Designing a minibinder against a DOG1 domain-containing protein

The target is a DOG1 domain-containing protein from Rhynchospora.

Target sequence: MPDPTTPFPTPTTTPMENQSPALPRNGISRNGERFNSQREQFTKFFECFLSEQSHDLSALRDAATAVDPPDESSLRQLVSRVVSHYERYYETKEASAQRDINPMFSPTWTSTTENIFMWVGGWRPSAAFHLLHSKSGIQLEARLQEIIRGGVVKDLGDVSAAQMQALDRLQMETVRAERTISEEAAEAQEAVAAAEMVKLVSAEDRSEMESKMARKKERMKTVLARADRLRIDTMKGIIEKLEPIQAVHFLIAAAELHLAVHHYGKEKDRLVAAGVM

Starting binder: SEERERNRRFLEEALELFSELLKIFEKFGLGGFLFEIFWDELYDRLSKSPDGKDLLEEAHRRMKRIFEESRRR

This is the structural model for those sequences.
């Protein structure tokens, strides 16, 4: 788990993206330092994922603003494609974590700013519902003014009461699952901390500590996999409850927020490292 | 003490970051969400020491002021 001595020391949220270039087959040096190679491989993969996310965002925006509205079949295909990119991202992330969990809790591919939002290797899945509620609420006032002027509202403001009720139910389920996962993560972290506080002084104690750390790593792999599964399941559950054009707007907002925070954080880290800030 | 000065520096840096993130999050109507997440993290961090705990009321008050001022803009 993250070091509590840094401001916001948690690993940062990774976006829901599923179709990215495959990791390089291997980078084994003569000294066999696979750990460094896998961290570098995932960092490169993450950069490709961001590029893919930016490309997908452009396609989503084009569909949302097209003069001739795309039909629902075209929108469903676009949404499905974007979701598949998030699915592949999480699949690749899980495979990488199985090989080595440590980079997932000390990532070099995200910014220190993003640590604020870190919950078990990424953004909290329930954050998506705050985005939905905010966009729906903000658009309500604009929707009323458009209706008064005879206009048509074509965004998340069109979410019906029935859709919102279903989304609220999913939110409650998601938050409940988050609490369970958080408890599992805390228990794994607490068990290791307690062992370290005993002050082991012998070779047998060091061997026992190494065994406990290995078990902690395996538990954390399971916890991370469950968190990422909840992330993708929540995104898909939201999309299932939305009309295709509404899903397009949701995916736009999610990508815009993620990229904005990521780019701000990376720039801040660069300036801090250069001594400007 | 050095711990007291370290906690003060941490608070000032945290409040500056909160102010900058609000500029992003308010574009999405998520200022209140950011406040909750950021306050939880700040509270947890400052609660780890008596010197940090002494800053909690000030931290909350200043976050509220920053949040309220951002909404007026």

Every structure and outcome here is a computed prediction, and none was measured in a lab.

1. p.Phe33Met is predicted to bind more weakly than the starting design, which is the first running best. The ring on binder helix 2 rests against target Ala127 and His130, whereas methionine meets target Leu131 and Ser134 in a different binding pose. A flexible chain may hold that position less well than a flat ring.

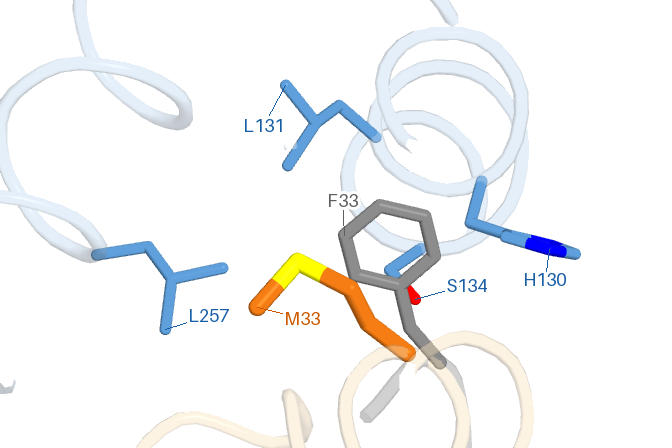
p.Phe33Met near target His130, Leu131 and Ser134, with the old side chain gray, the new one orange and target residues blue. These views use one predicted model apiece and draw its polar contacts as dashes; the discussion ignores those that don't recur across predictions.

2. With p.Leu17Phe + p.Phe28Leu + p.Ile37Met, predicted binding is weaker. On binder helix 1, position 17 loses target Tyr264 and Lys268, and position 28 trades target Leu131, Glu256 and Leu257 for Ala260. Binder Met37 reaches target Ala127 and His130 as the pose moves. Lost helix 1 packing is a plausible cause, though no edit is isolated.

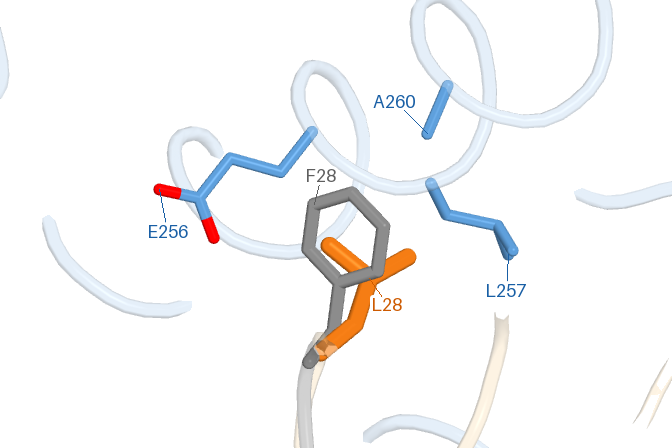
p.Phe28Leu near target Glu256, Leu257 and Ala260.

3. p.Glu20Leu + p.Ile24Tyr + p.Phe38Met is predicted to destabilize the complex greatly. Binder Leu20 still meets target Tyr264, and binder Met38 exchanges target Phe8 for Phe117. Where binder Ile24 lay against target Ala260 and Tyr264, tyrosine only grazes the alanine, so its ring may be too bulky.

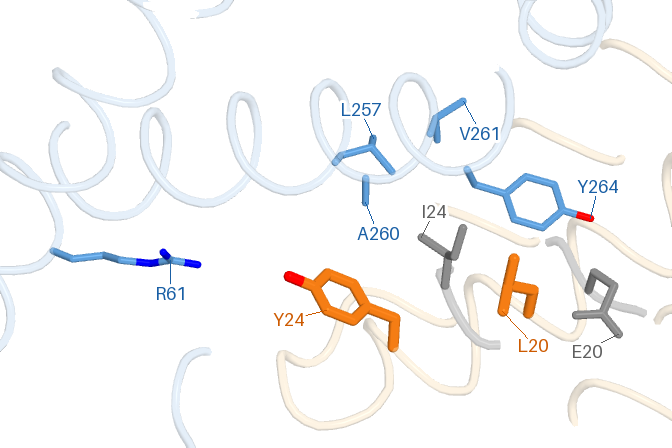
p.Ile24Tyr + p.Glu20Leu near target Ala260, Val261 and Tyr264.

4. The mutant p.Ile24Phe + p.Ile37Phe + p.Glu41Thr is less likely to bind, by the model. Binder Phe24 keeps the same partners, binder Phe37 swaps target Ile116 for Ala127, and the threonine finds no lasting contact. Binder Leu17 and Glu20 both leave target Tyr264, perhaps because the larger rings displace the helices.

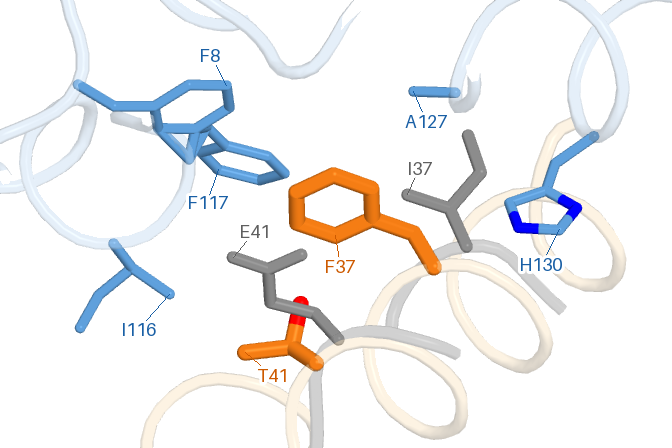
p.Ile37Phe + p.Glu41Thr near target Ile116, Phe117 and Ala127.

5. For p.Phe25Tyr + p.Phe28Ile + p.Glu41Arg, predicted binding is much weaker. The mutant cannot be placed reliably, so its contacts are unknown. In the running best, binder Phe25 sits against target Phe117, Leu257 and Val261, and binder Phe28 also covers that leucine. Adding a hydroxyl to one ring and removing the other could disrupt this hydrophobic cluster.

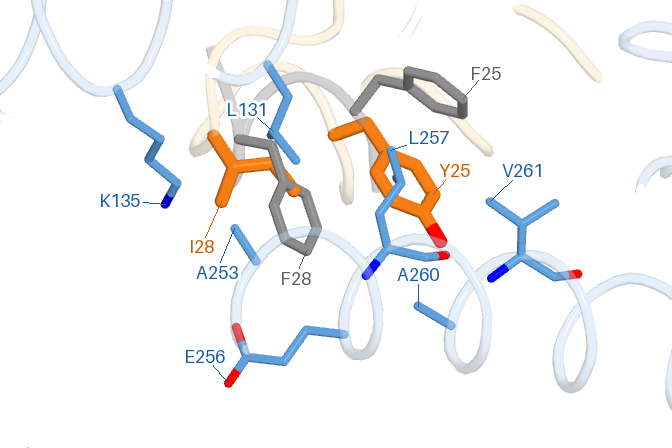
p.Phe25Tyr + p.Phe28Ile near target Leu131, Leu257 and Val261.

6. p.Leu17Ser is predicted to destabilize the complex. Leucine contacts target Phe8, Ile116, Tyr264 and Lys268, while serine offers only a hydrogen bond to the lysine. The pose moves, and binder Phe25 loses target Phe117. The polar bond apparently cannot replace the nonpolar packing.

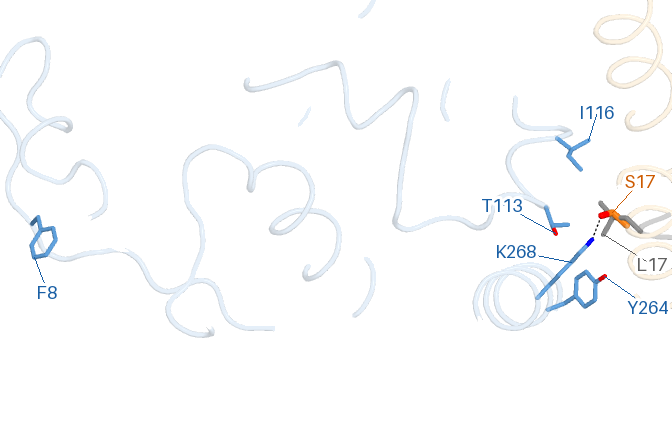
p.Leu17Ser near target Phe8, Ile116, Tyr264 and Lys268.

7. p.Glu41Met is predicted to bind more tightly and becomes the running best, so later mutants build on it. The glutamate on binder helix 2 only brushes target Pro9, and methionine has no consistent partner on the target. The edit removes a negative charge, but the contacts do not explain the gain.

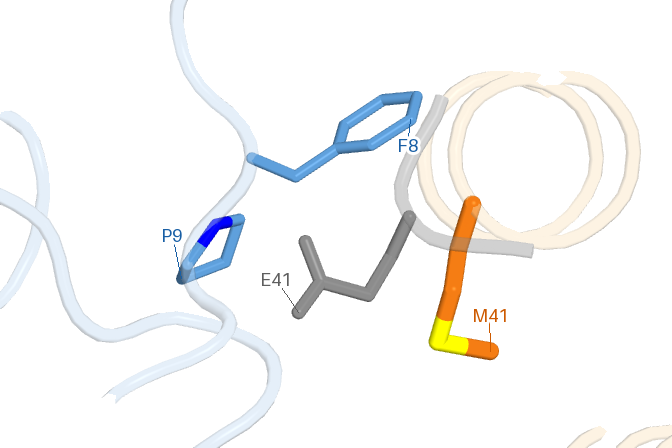
p.Glu41Met near target Phe8 and Pro9.

8. With p.Leu21Lys, the design is far less likely to bind, by the model. This helix 1 leucine nestles among target Thr113, Phe117 and Tyr264, and the mutant has no dependable pose. Burying a charge between those side chains is probably costly.

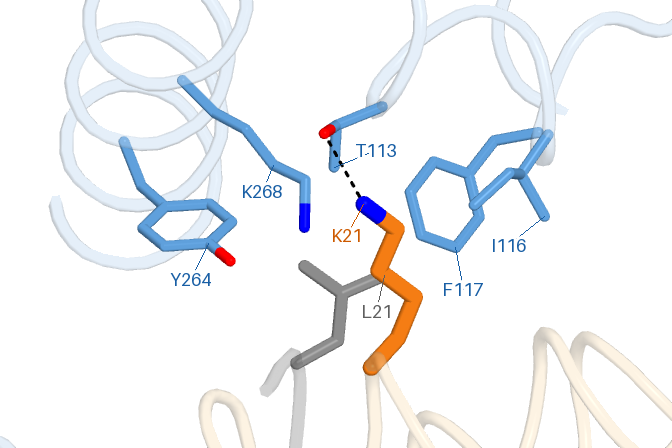
p.Leu21Lys near target Thr113, Phe117 and Tyr264.

9. p.Leu34Phe makes predicted binding much weaker. Either side chain on helix 2 contacts target Phe117, but with the ring the binder moves: its Leu17 loses target Tyr264 and Lys268, and its Ile24 loses target Ala260. Extra bulk here may lever helix 1 out of place.

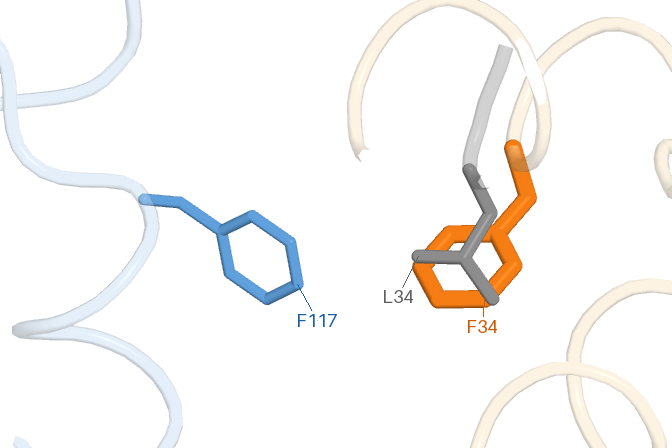
p.Leu34Phe beside target Phe117.

10. p.Phe28His + p.Glu36Asp + p.Met41Thr is predicted to bind far more weakly. Binder His28 makes a backbone hydrogen bond to target Lys135 but lacks the phenylalanine's packing against target Leu131, Glu256 and Leu257. The aspartate skims target His130, while the threonine touches target Ile116 and hydrogen bonds to its backbone. The loss at position 28 may outweigh these additions, though the favorable Met41 is also gone.

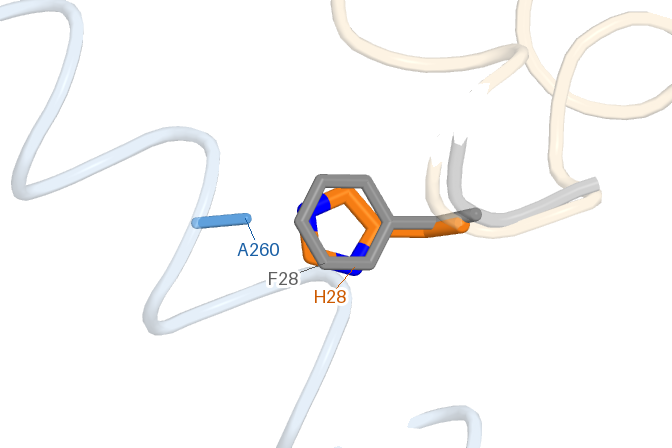
p.Phe28His with target Ala260.

11. Predicted binding is much weaker for p.Glu20Lys + p.Leu21Ala + p.Glu36Trp. Binder positions 20 and 21 both lose their hold on the target, including its Tyr264, while the tryptophan settles against target His130 in a shifted pose. Alanine is probably too short to fill the leucine's place, although the other edits may contribute.

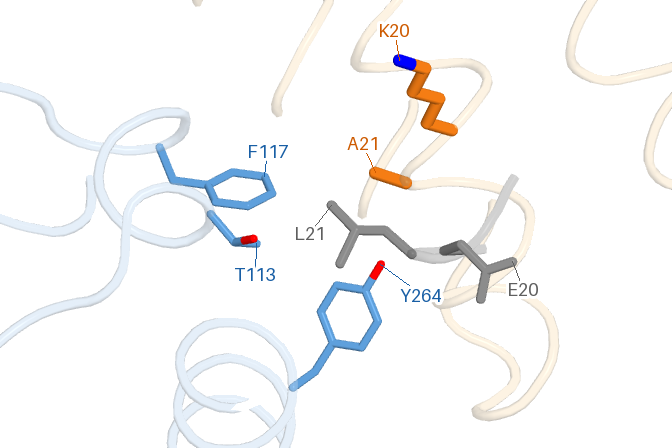
p.Leu21Ala + p.Glu20Lys near target Thr113, Phe117 and Tyr264.

12. On its own, p.Ile24Tyr is predicted to bind more weakly. In the running best, isoleucine touches target Ala260, Val261 and Tyr264, and tyrosine keeps only the last. Binder Glu20 gains a salt bridge to target Lys268, but binder Leu17 and Phe25 lose contacts. This supports the idea from mutant 3 that a large ring fits poorly here.

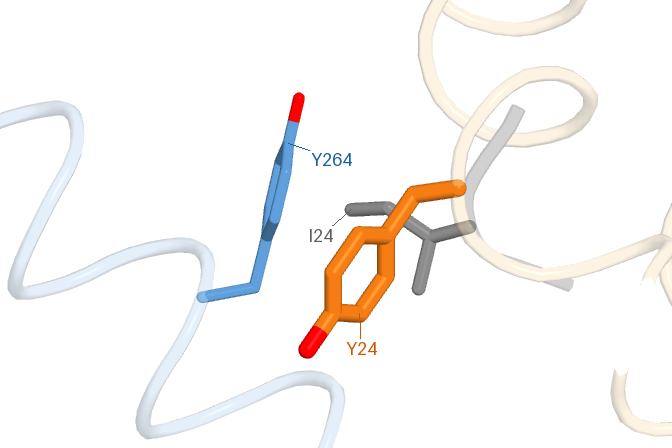
p.Ile24Tyr beside target Tyr264.

13. p.Leu21Tyr + p.Leu30His + p.Asp40Leu is predicted to destabilize the complex severely. No trustworthy pose emerges. Beforehand, binder Leu30 lies against target His130 and Leu131, binder Leu21 contacts target Thr113, Phe117 and Tyr264, and binder Asp40 has no regular partner. Replacing both interface leucines with more polar rings is the likeliest cause.

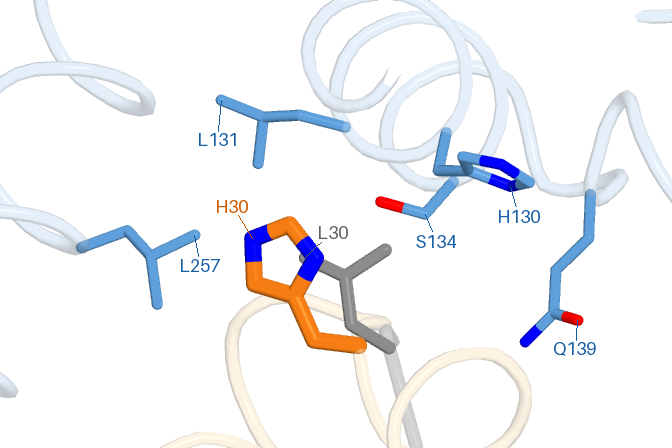
p.Leu30His near target His130, Leu131 and Ser134.

14. With p.Ile37Val + p.Asp44Asn + p.Lys48Arg, predicted binding is stronger, and all three helix 2 edits join Met41 in the running best. Valine, one carbon smaller, keeps the contact with target Phe117 as the pose adjusts. Binder positions 44 and 48 have no persistent target contact before or after. The contacts do not reveal which edit helps.

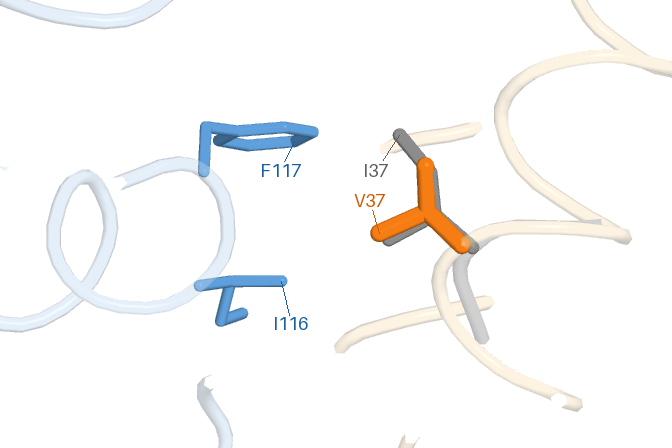
p.Ile37Val near target Ile116 and Phe117.

15. p.Leu30Tyr is less likely to bind, by the model. Tyrosine gives up target His130, keeps Leu131, reaches Lys135, Ala253 and Leu257, and hydrogen bonds to Glu256. However, the binder moves and its Leu17 leaves target Tyr264 and Lys268. The local gains seem to cost packing elsewhere.

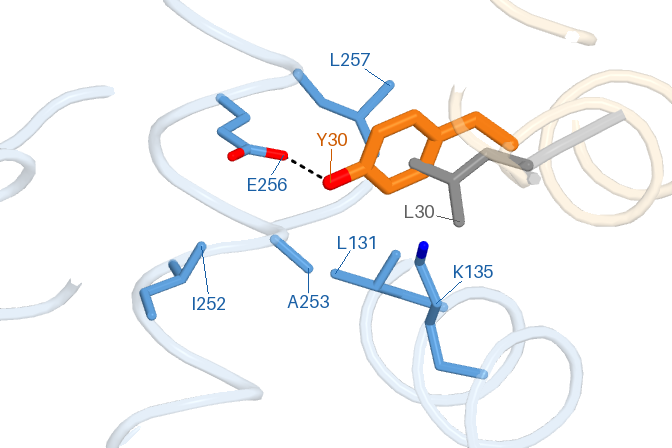
p.Leu30Tyr near target Leu131, Lys135, Ala253, Glu256 and Leu257.

16. p.Glu20Asp + p.Phe25Tyr + p.Glu57Asp is predicted to bind much more weakly. Binder Asp20 adds a hydrogen bond to target Tyr264, and position 57 on binder helix 3 stays off the interface. Despite a pose shift, binder Tyr25 retains target Phe117, Leu257 and Val261. Its hydroxyl may be unwelcome among these nonpolar groups, but the contacts alone do not explain the drop.

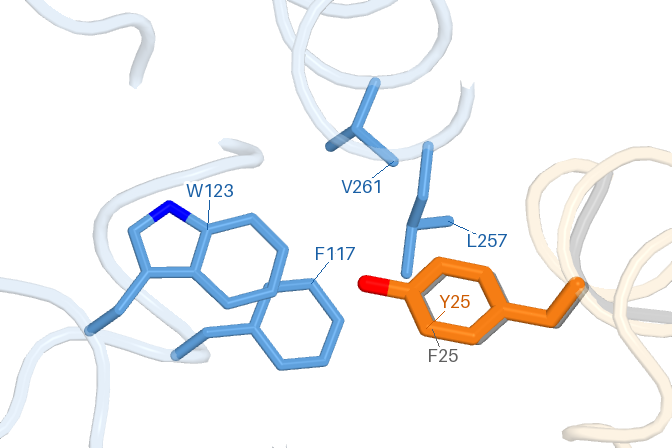
p.Phe25Tyr near target Phe117, Trp123, Leu257 and Val261.

17. For p.Ile24Glu + p.Leu30Phe + p.Phe38Leu, predicted binding is weaker. The binder adopts a different pose, in which its position 24 loses target Ala260 and its position 38 switches from target Ile116 to Phe117. Binder Phe30 leaves target His130 for Lys135, Glu256 and Leu257, much as tyrosine did. Either that ring or the new charge could favor the rearrangement.

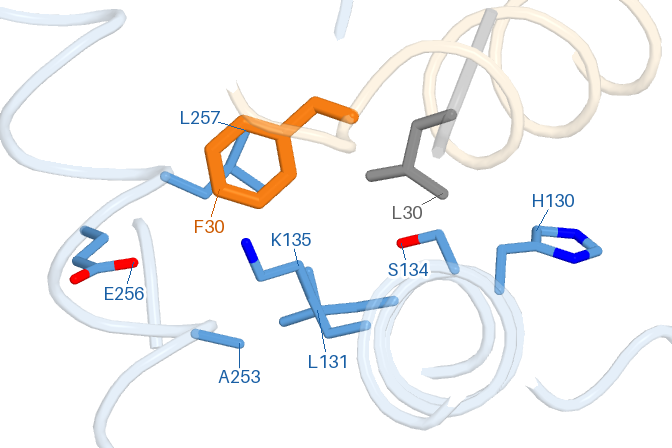
p.Leu30Phe near target His130, Leu131, Lys135, Glu256 and Leu257.

The best design overall is mutant 14, which carries p.Ile37Val + p.Glu41Met + p.Asp44Asn + p.Lys48Arg. It is predicted to bind more tightly than the start, and its interface is modelled with confidence.

Final binder: SEERERNRRFLEEALELFSELLKIFEKFGLGGFLFEVFWDMLYNRLSRSPDGKDLLEEAHRRMKRIFEESRRR

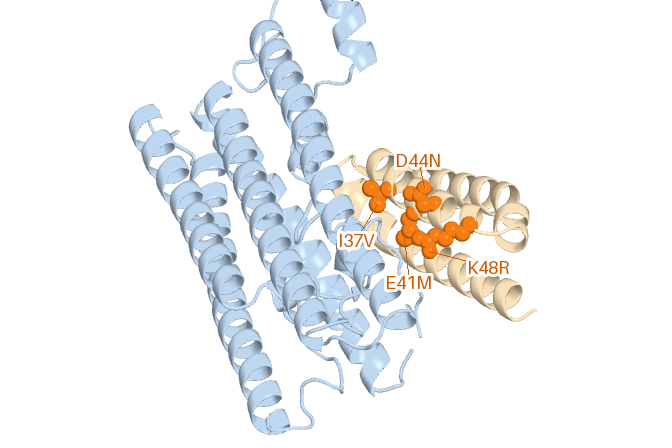
The final complex, with the target pale blue, the binder pale orange and side chains that differ from the start as orange spheres.

Against this target, the predictions favor a hydrophobic binder face with closely matched side chain sizes. On helix 1, that means leucines at 17 and 21 for the patch around target Ile116, Phe117 and Tyr264, and a compact isoleucine at 24 against target Ala260, with binder Glu20 alongside. Phenylalanines at 25 and 28 together cover target Leu131, Leu257 and Val261. On helix 2, binder Leu30 and Phe33 meet target His130, binder Leu34 and Val37 meet target Phe117, and binder Phe38 meets target Ile116.

Single edits argue against serine at binder position 17, lysine at 21, methionine at 33, and aromatic rings at 24, 30 or 34, even when new contacts appear. The preferences at 20, 25, 28, 37 and 38 are less certain because they rest on combined edits. The predicted gains come from leaving the hydrophobic face nearly intact, with methionine at 41 and the combination of Val37, Asn44 and Arg48 on the binder.